# A nanobody against a polymer-forming cytoskeletal protein

An arginine stood out among the loops of this site, offering a positive charge, hydrogen-bond donors and a long side chain to pack against. It belonged to the target, a polymer-forming cytoskeletal protein from the FCB group of bacteria, and the binder was a nanobody of 121 residues. All structures and binding outcomes here were predicted, and none was measured.

Target sequence: MKTDGNIYRHDITISENTIFQGLVMGSITVAPGVIFELRGSAAMDVVLREGSKLELYGQVGRDVVNRGGMIVHNEGEIKGQVVEDWK

Starting nanobody: EVQLVESGGRLVRTGGSLRLSCAASGRTDSIDFVGWFRQAPGKEREVVAAILWTGDFTWHADFVKGRFTISRDNAKNTVYLQMNSLKPEDTAVYYCAAFIKGGPDNDPDYWGQGTQVTVSS

Backbone model:
């Protein structure tokens, strides 16, 4: 499982199982089937693709937009809402 | 083309409080984020807190959560760091830094000269 503590100044996509401890000055998209542990922060949205899993301990600055994933654990903060948006 | 000037660093006792200021000038419309960093002697520089220049987002490192608060007054182009419950391990030179829209990851584009904070027992 990858650990990432970087500061990103743009939107990123998490394409492999990752523990994120850094800061994204934008939105994070979690690719299909990827397990994502957010201990750091996203300034905007976290978007969950099909089969992705979110373990939230850090901060989401706007919404978690769920497009077929799952929030497995939430001890963090979502400043906005969890929006269910899948077809 | 952004200038940053820190002020407010001084000697304080353990448990004390201090407010740092960072005045920005120049092409401040190009700023995306402002961060506070610190560097203690013999240690690497570390990020303390960050604030979105034109929005409602702040971030604080875990080692300062509950004690330090970043804020901004855009009318004065100034970012603040309120430091409460100070400990000797907070002793460092504190820098403000600007992240410019479109700049490289991890590294700020502009740095201030730093202000010394010393916390005595």
């Amino acid at each position: 499982m990858k650990t990432d503590g970087n500061i990103y100044r743009h939107d990123i996509t998490i394409s492999e199982n990752t523990i994120f401890q850094g800061l994204v000055m934008g939105s994070i998209t979690v690719a299909p089937g990827v397990i994502f542990e957010l201990r750091g922060s996203a300034a905007m949205d976290v978007v969950l693709r099909e089969g992705s899993k979110l373990e939230l301990y850090g901060q989401v600055g706007r919404d978690v937009v769920n497009r077929g994933g799952m929030i497995v654990h939430n001890e963090g903060e979502i400043k906005g809402q969890v929006v269910e948006d899948w077809k | 083309e952004v200038q940053l000037v820190e002020s407010g660093g001084r000697l304080v006792r353990t448990g004390g409080s201090l407010r740092l200021s960072c005045a920005a000038s120049g092409r401040t419309d190009s700023i995306d984020f402002v961060g506070w960093f610190r560097q203690a002697p013999g240690k690497e520089r570390e990020v303390v807190a960050a604030i979105l220049w034109t929005g409602d987002f702040t971030w604080h490192a875990d080692f300062v959560k509950g004690r330090f608060t970043i804020s901004r007054d855009n009318a004065k182009n100034t970012v603040y760091l309120q430091m409460n419950s100070l400990k000797p391990e907070d002793t460092a030179v504190y820098y403000c830094a600007a992240f410019i829209k479109g700049g490289p990851d991890n590294d700020p584009d502009y740095w201030g000269q730093g202000t010394q904070v010393t916390v005595s027992s």

Residues were numbered sequentially along each chain, without an antibody numbering scheme. At the start, the nanobody's CDR3 lay along target residues N6 to H10, and its D109 formed a salt bridge with that arginine, R9. In CDR1, F33 rested on target M25, while F57 and W59 of CDR2 both met target L23 and S41. Each design was compared with its parent, the best design up to that point.

## CDR3 and CDR1 around target M25

The computed result for F99W was much tighter binding. The parent's phenylalanine had packed against target R9 and M25, and tryptophan kept both while reaching target I7 as well. Its larger ring probably covered this mostly nonpolar surface more fully. Nearby, binder N106 gained a hydrogen bond to the backbone of target R9, and binder I100 lost its backbone bond to that residue. F99W was carried forward.

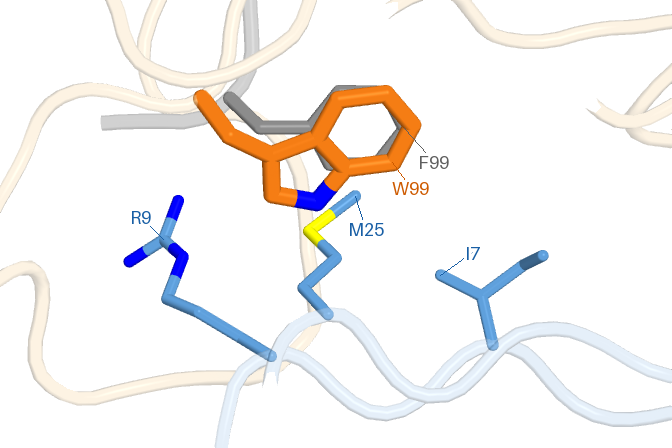
F99W, with the old side chain in gray, the new one in orange, and target I7, R9 and M25 in blue. These views use one predicted model apiece and draw its polar contacts as dashes; only those that persist from model to model count as bonds in the text.

When F33L was introduced, the prediction was far looser binding. In the parent, F33 lay against target L23 and M25, but with leucine the nanobody could not be placed reliably. Leucine is also hydrophobic, so the size or flat face of the ring may have mattered. F33 stayed.

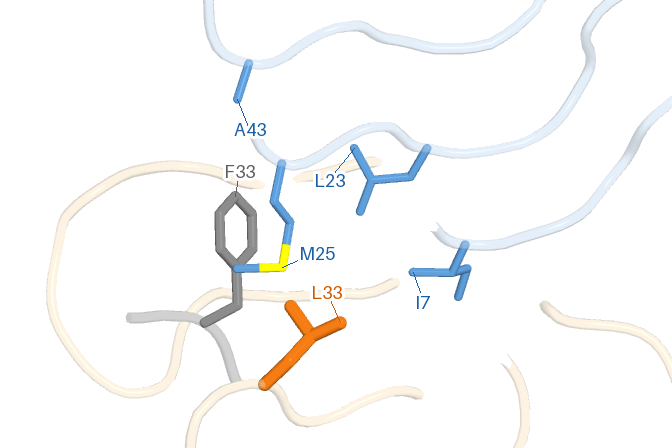
F33L beside target I7, L23, M25 and A43.

According to the structural model, F33P sharply decreased binding, and it was dropped. No dependable arrangement of the complex emerged. Proline restricts the backbone and has little reach, so it may have distorted CDR1 while leaving target L23 and M25 without their aromatic partner.

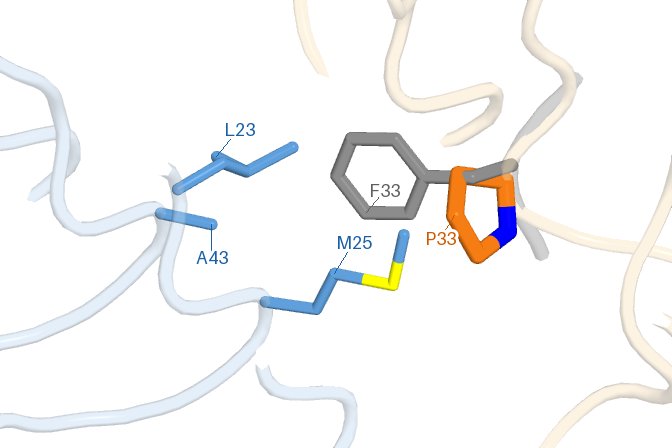
F33P laid onto the parent's pose, with target L23, M25 and A43.

## CDR3 and CDR2 along the target's backbone

The N106W variant's predicted affinity fell steeply. Asparagine had touched target Y8 and hydrogen-bonded to the backbone of R9, whereas tryptophan leaned on target R9 and H10 without that bond. Beyond CDR3, binder F33 lost target L23, and binder W59 lost its packing and hydrogen bond at target G22. The bulky ring seemed to unsettle the wider interface, and N106 was retained.

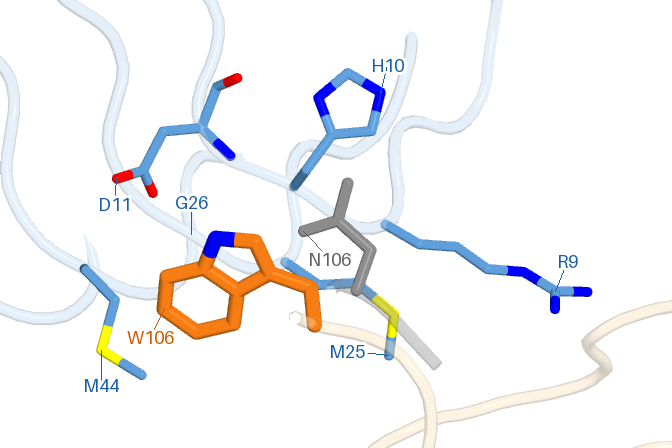
N106W with the parent laid onto the new pose, showing target R9, H10, D11 and M25.

By the model's reckoning, W59Q made a much weaker binder than the parent. This CDR2 tryptophan had covered target I7, G22 and L23 and formed hydrogen bonds to the backbone of target Q21 and G22. The glutamine design had no trustworthy pose and was set aside. Glutamine can form hydrogen bonds, but presumably could not replace the broad ring.

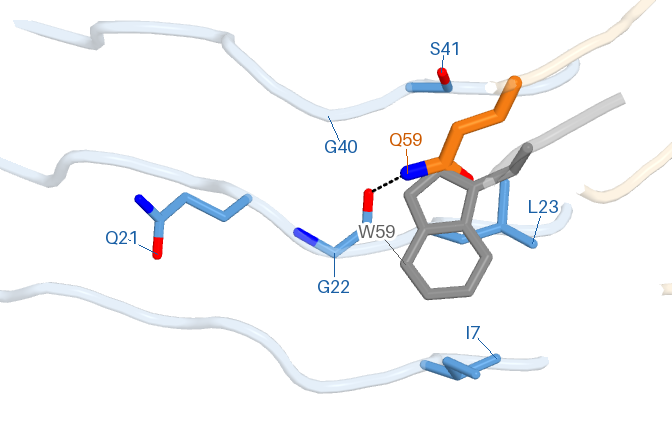
W59Q among target I7, Q21, G22, L23, G40 and S41.

For D105G, the computation gave tighter binding. The CDR3 aspartate had bonded to target R9 through its backbone, and glycine used its backbone to bond to target H10 instead. Backbone hydrogen bonds also appeared from binder P104 to target R9 and from binder D56 to target K79. Removing a side chain with no partner on the target may have let the loop settle more comfortably. This design, carrying F99W and D105G, became the parent.

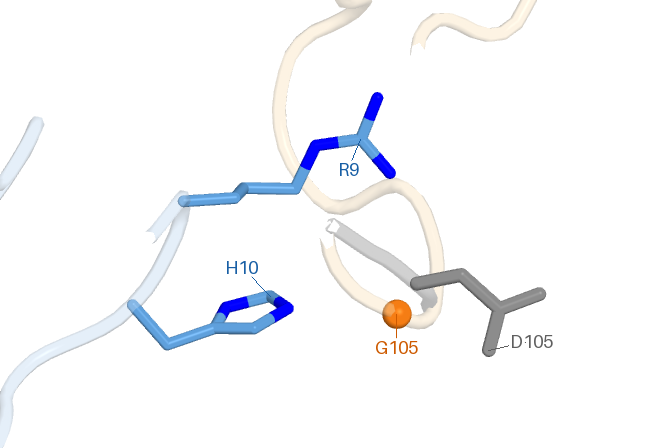
D105G next to target R9 and H10.

When W59Q was introduced into this new parent, looser binding was predicted. This time the contacts could be read: glutamine kept a hydrogen bond to the backbone of target G22 and packed against L23, but gave up the packing on target I7 and G22 and the bond to Q21. Binder F33, F57 and D62 also lost contact with target L23, K79 and Q21, respectively. The tryptophan appeared to help seat its neighbors, and it was kept.

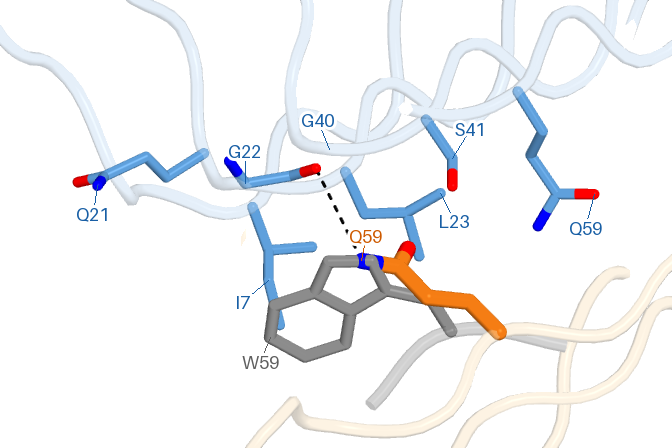
W59Q in the D105G background, with target I7, Q21, G22, L23 and S41.

## The surface around target R9, L23 and M25

In the structural model, W99R greatly decreased binding. Tryptophan had spanned target I7, R9 and M25, while arginine formed a salt bridge with target D11 and a hydrogen bond to the backbone of M25. The nanobody shifted, bringing its D32 and F33 onto target M44 and pairing D32 with target R62. Binder F33 and F57 left target L23, and binder D56 lost its bond to target K79. The new salt bridges apparently could not repay the lost packing, so the parent stood.

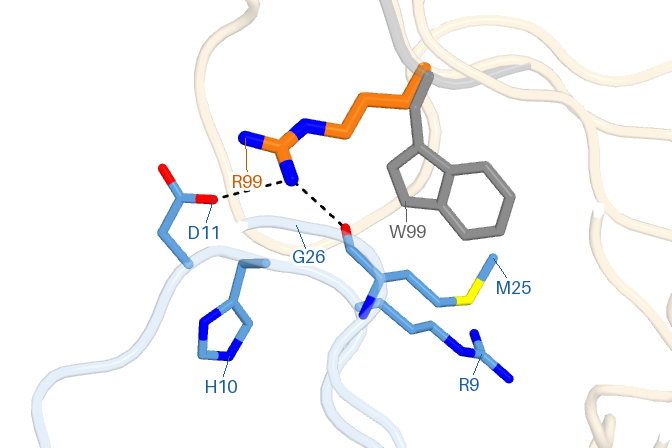
W99R with the parent laid onto the new pose, showing target R9, H10, D11, M25 and G26.

The F33R variant's modelled affinity dropped far below the parent's, and the change was discarded. Phenylalanine had been sitting on target L23, M25 and A43, all nonpolar. The variant's placement was too uncertain to interpret, but burying a charge on such a patch would probably be costly.

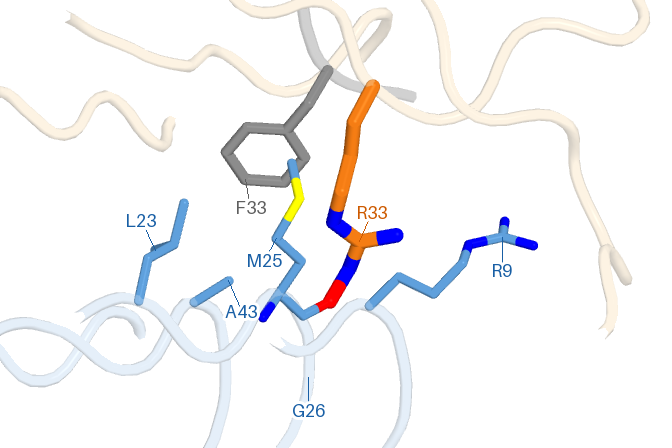
F33R near target R9, L23, M25, G26 and A43.

The model rated W99V a far weaker binder than the parent, and offered no reliable pose for it. Valine is hydrophobic but short and branched, and it probably could not stretch across target I7, R9 and M25 as tryptophan had. W99 remained.

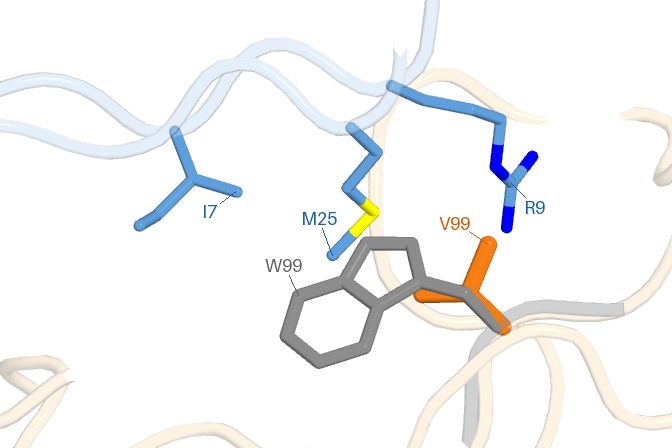
W99V laid onto the parent's pose, with target I7, R9 and M25.

Computed binding for P104A was essentially unaltered. Alanine made the same backbone hydrogen bond to target R9 as proline, which suggested that CDR3 did not need the proline ring here. Binder G105 lost its bond to target H10 at no evident cost, so that bond alone was unlikely to explain the benefit of D105G. The parent kept P104.

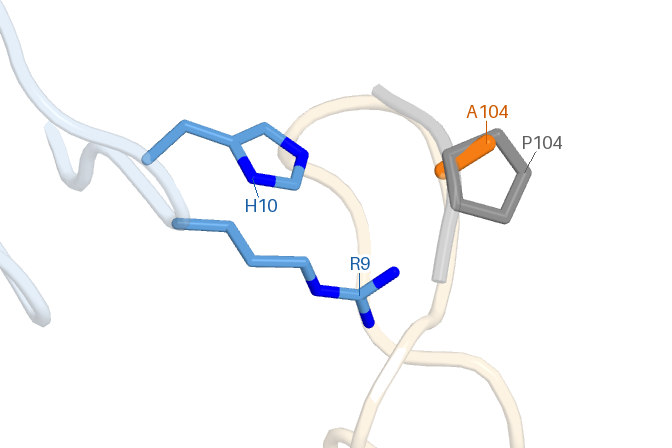
P104A alongside target R9 and H10.

Introducing W99Y led to looser predicted binding. Tyrosine still packed against target R9 and M25 but, like the original phenylalanine, missed I7. Binder I100 gained a backbone bond to target R9 as binder G103 lost one, and binder F33 and F57 slipped off target L23 and K79, respectively. The penalty was milder than for valine or arginine, consistent with a preference for a large aromatic ring. Tryptophan was retained.

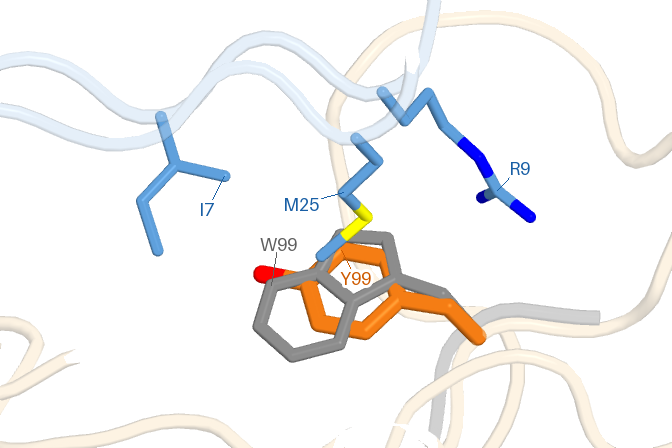
W99Y against target I7, R9 and M25.

## CDR2 over target S41 and A43

According to the structural model, F57S decreased binding. Phenylalanine had lain across target L23, S41, A42, A43, Q59, G61 and K79, of which serine reached only A43. Binder T58 and I100 gained backbone bonds to target S41 and R9, respectively, and binder D56 traded its bond to target K79 for packing. Binder W59 lost target I7, and binder G105 lost target H10. A small polar side chain probably left too much surface uncovered, and the change was not kept.

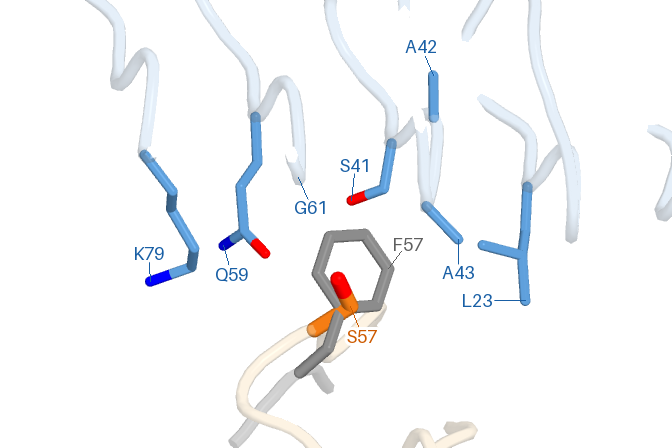
F57S with target L23, S41, A42, A43, Q59, G61 and K79.

The F57L variant's predicted affinity increased. Leucine touched less of the target than phenylalanine had, just S41 and A43. Around it, however, binder D56 gained a salt bridge with target K79, binder T58 a backbone bond to target S41, and framework K65 a bond to the backbone of target R39. Binder G105 lost its bond to target H10, and binder N106 its packing on target Y8.

Serine had also allowed the T58 bond, so that bond could hardly explain the gain by itself. Leucine may have kept enough nonpolar bulk while letting its neighbors approach the target. F57L joined F99W and D105G in the parent.

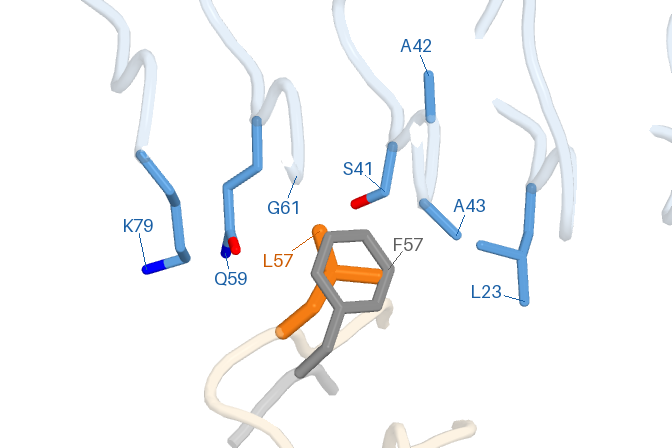
F57L with target L23, S41, A42, A43, Q59, G61 and K79.

## CDR3 beside target Y8 and R9

By the model's reckoning, N106D made about as good a binder as the parent. Aspartate, close to asparagine in size and shape, preserved the hydrogen bond to the backbone of target R9 and added packing on Y8, while binder I100 lost its backbone bond to target R9. The position seemed to tolerate a negative charge far better than the bulk of tryptophan. With no clear gain, N106 stayed.

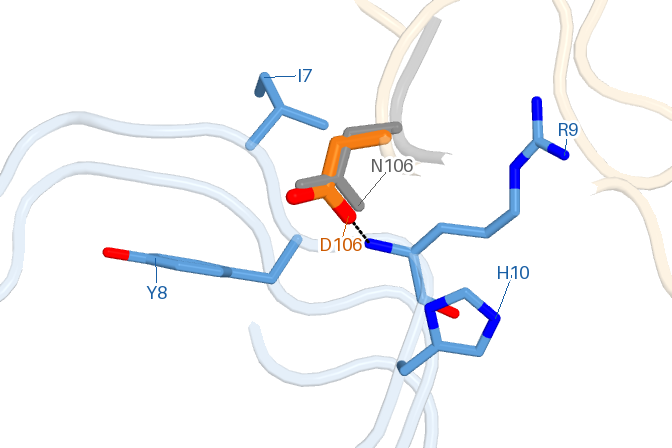
N106D beside target I7, Y8, R9 and H10.

The computed result for I100Y was nearly unchanged binding. Both isoleucine and tyrosine met target R9 through a backbone hydrogen bond, which probably explained why the side chain mattered so little. The change was not adopted.

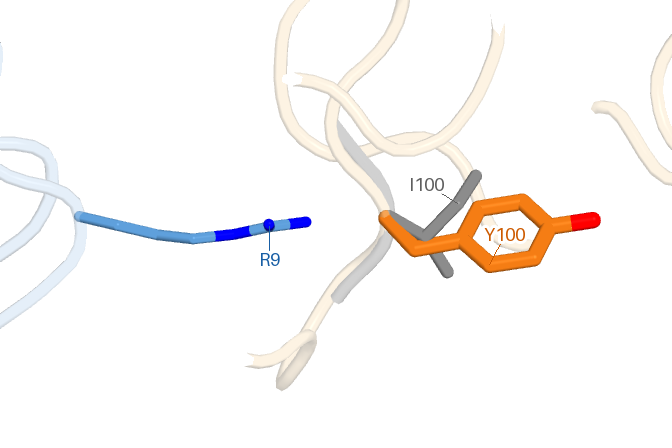
I100Y next to target R9.

## The whole interface

The best design of the series carried F57L, F99W and D105G. Its interface was modelled with confidence, and it was predicted to bind far better than the starting nanobody.

Final nanobody: EVQLVESGGRLVRTGGSLRLSCAASGRTDSIDFVGWFRQAPGKEREVVAAILWTGDLTWHADFVKGRFTISRDNAKNTVYLQMNSLKPEDTAVYYCAAWIKGGPGNDPDYWGQGTQVTVSS

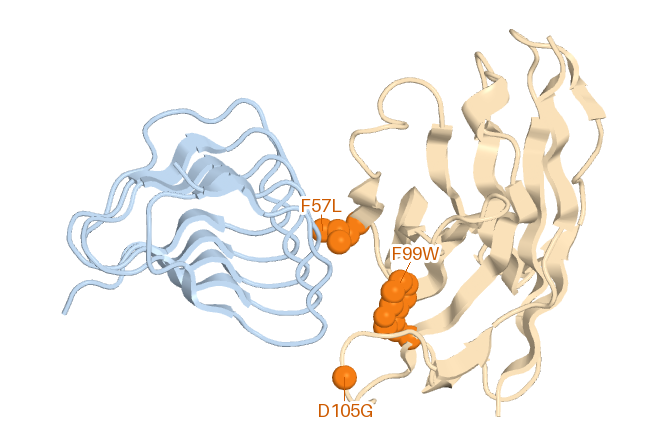
The final complex, with the target in pale blue, the binder in pale orange, and the changes F57L, F99W and D105G as orange spheres.

The predictions favored a binder built around aromatic side chains: F33 on target L23, M25 and A43, W99 on target R9 and M25, and W59 across target I7, G22, L23, G40 and S41, with hydrogen bonds to the target's backbone. At binder position 57 they preferred the medium-sized, nonpolar leucine to either phenylalanine or serine.

Around this core, the favored design placed acidic residues opposite the target's positive charges, D109 at R9 and D56 at K79, although neither was varied. CDR3 held target R9 largely through backbone hydrogen bonds. There the predictions preferred glycine to aspartate at 105, accepted asparagine or aspartate at 106, and tolerated the substitutions tried at 100 and 104. They argued against giving up the ring at 33 or 59, putting a smaller or positively charged residue at 99, shrinking 57 to a small polar side chain, or crowding 106 with a large ring.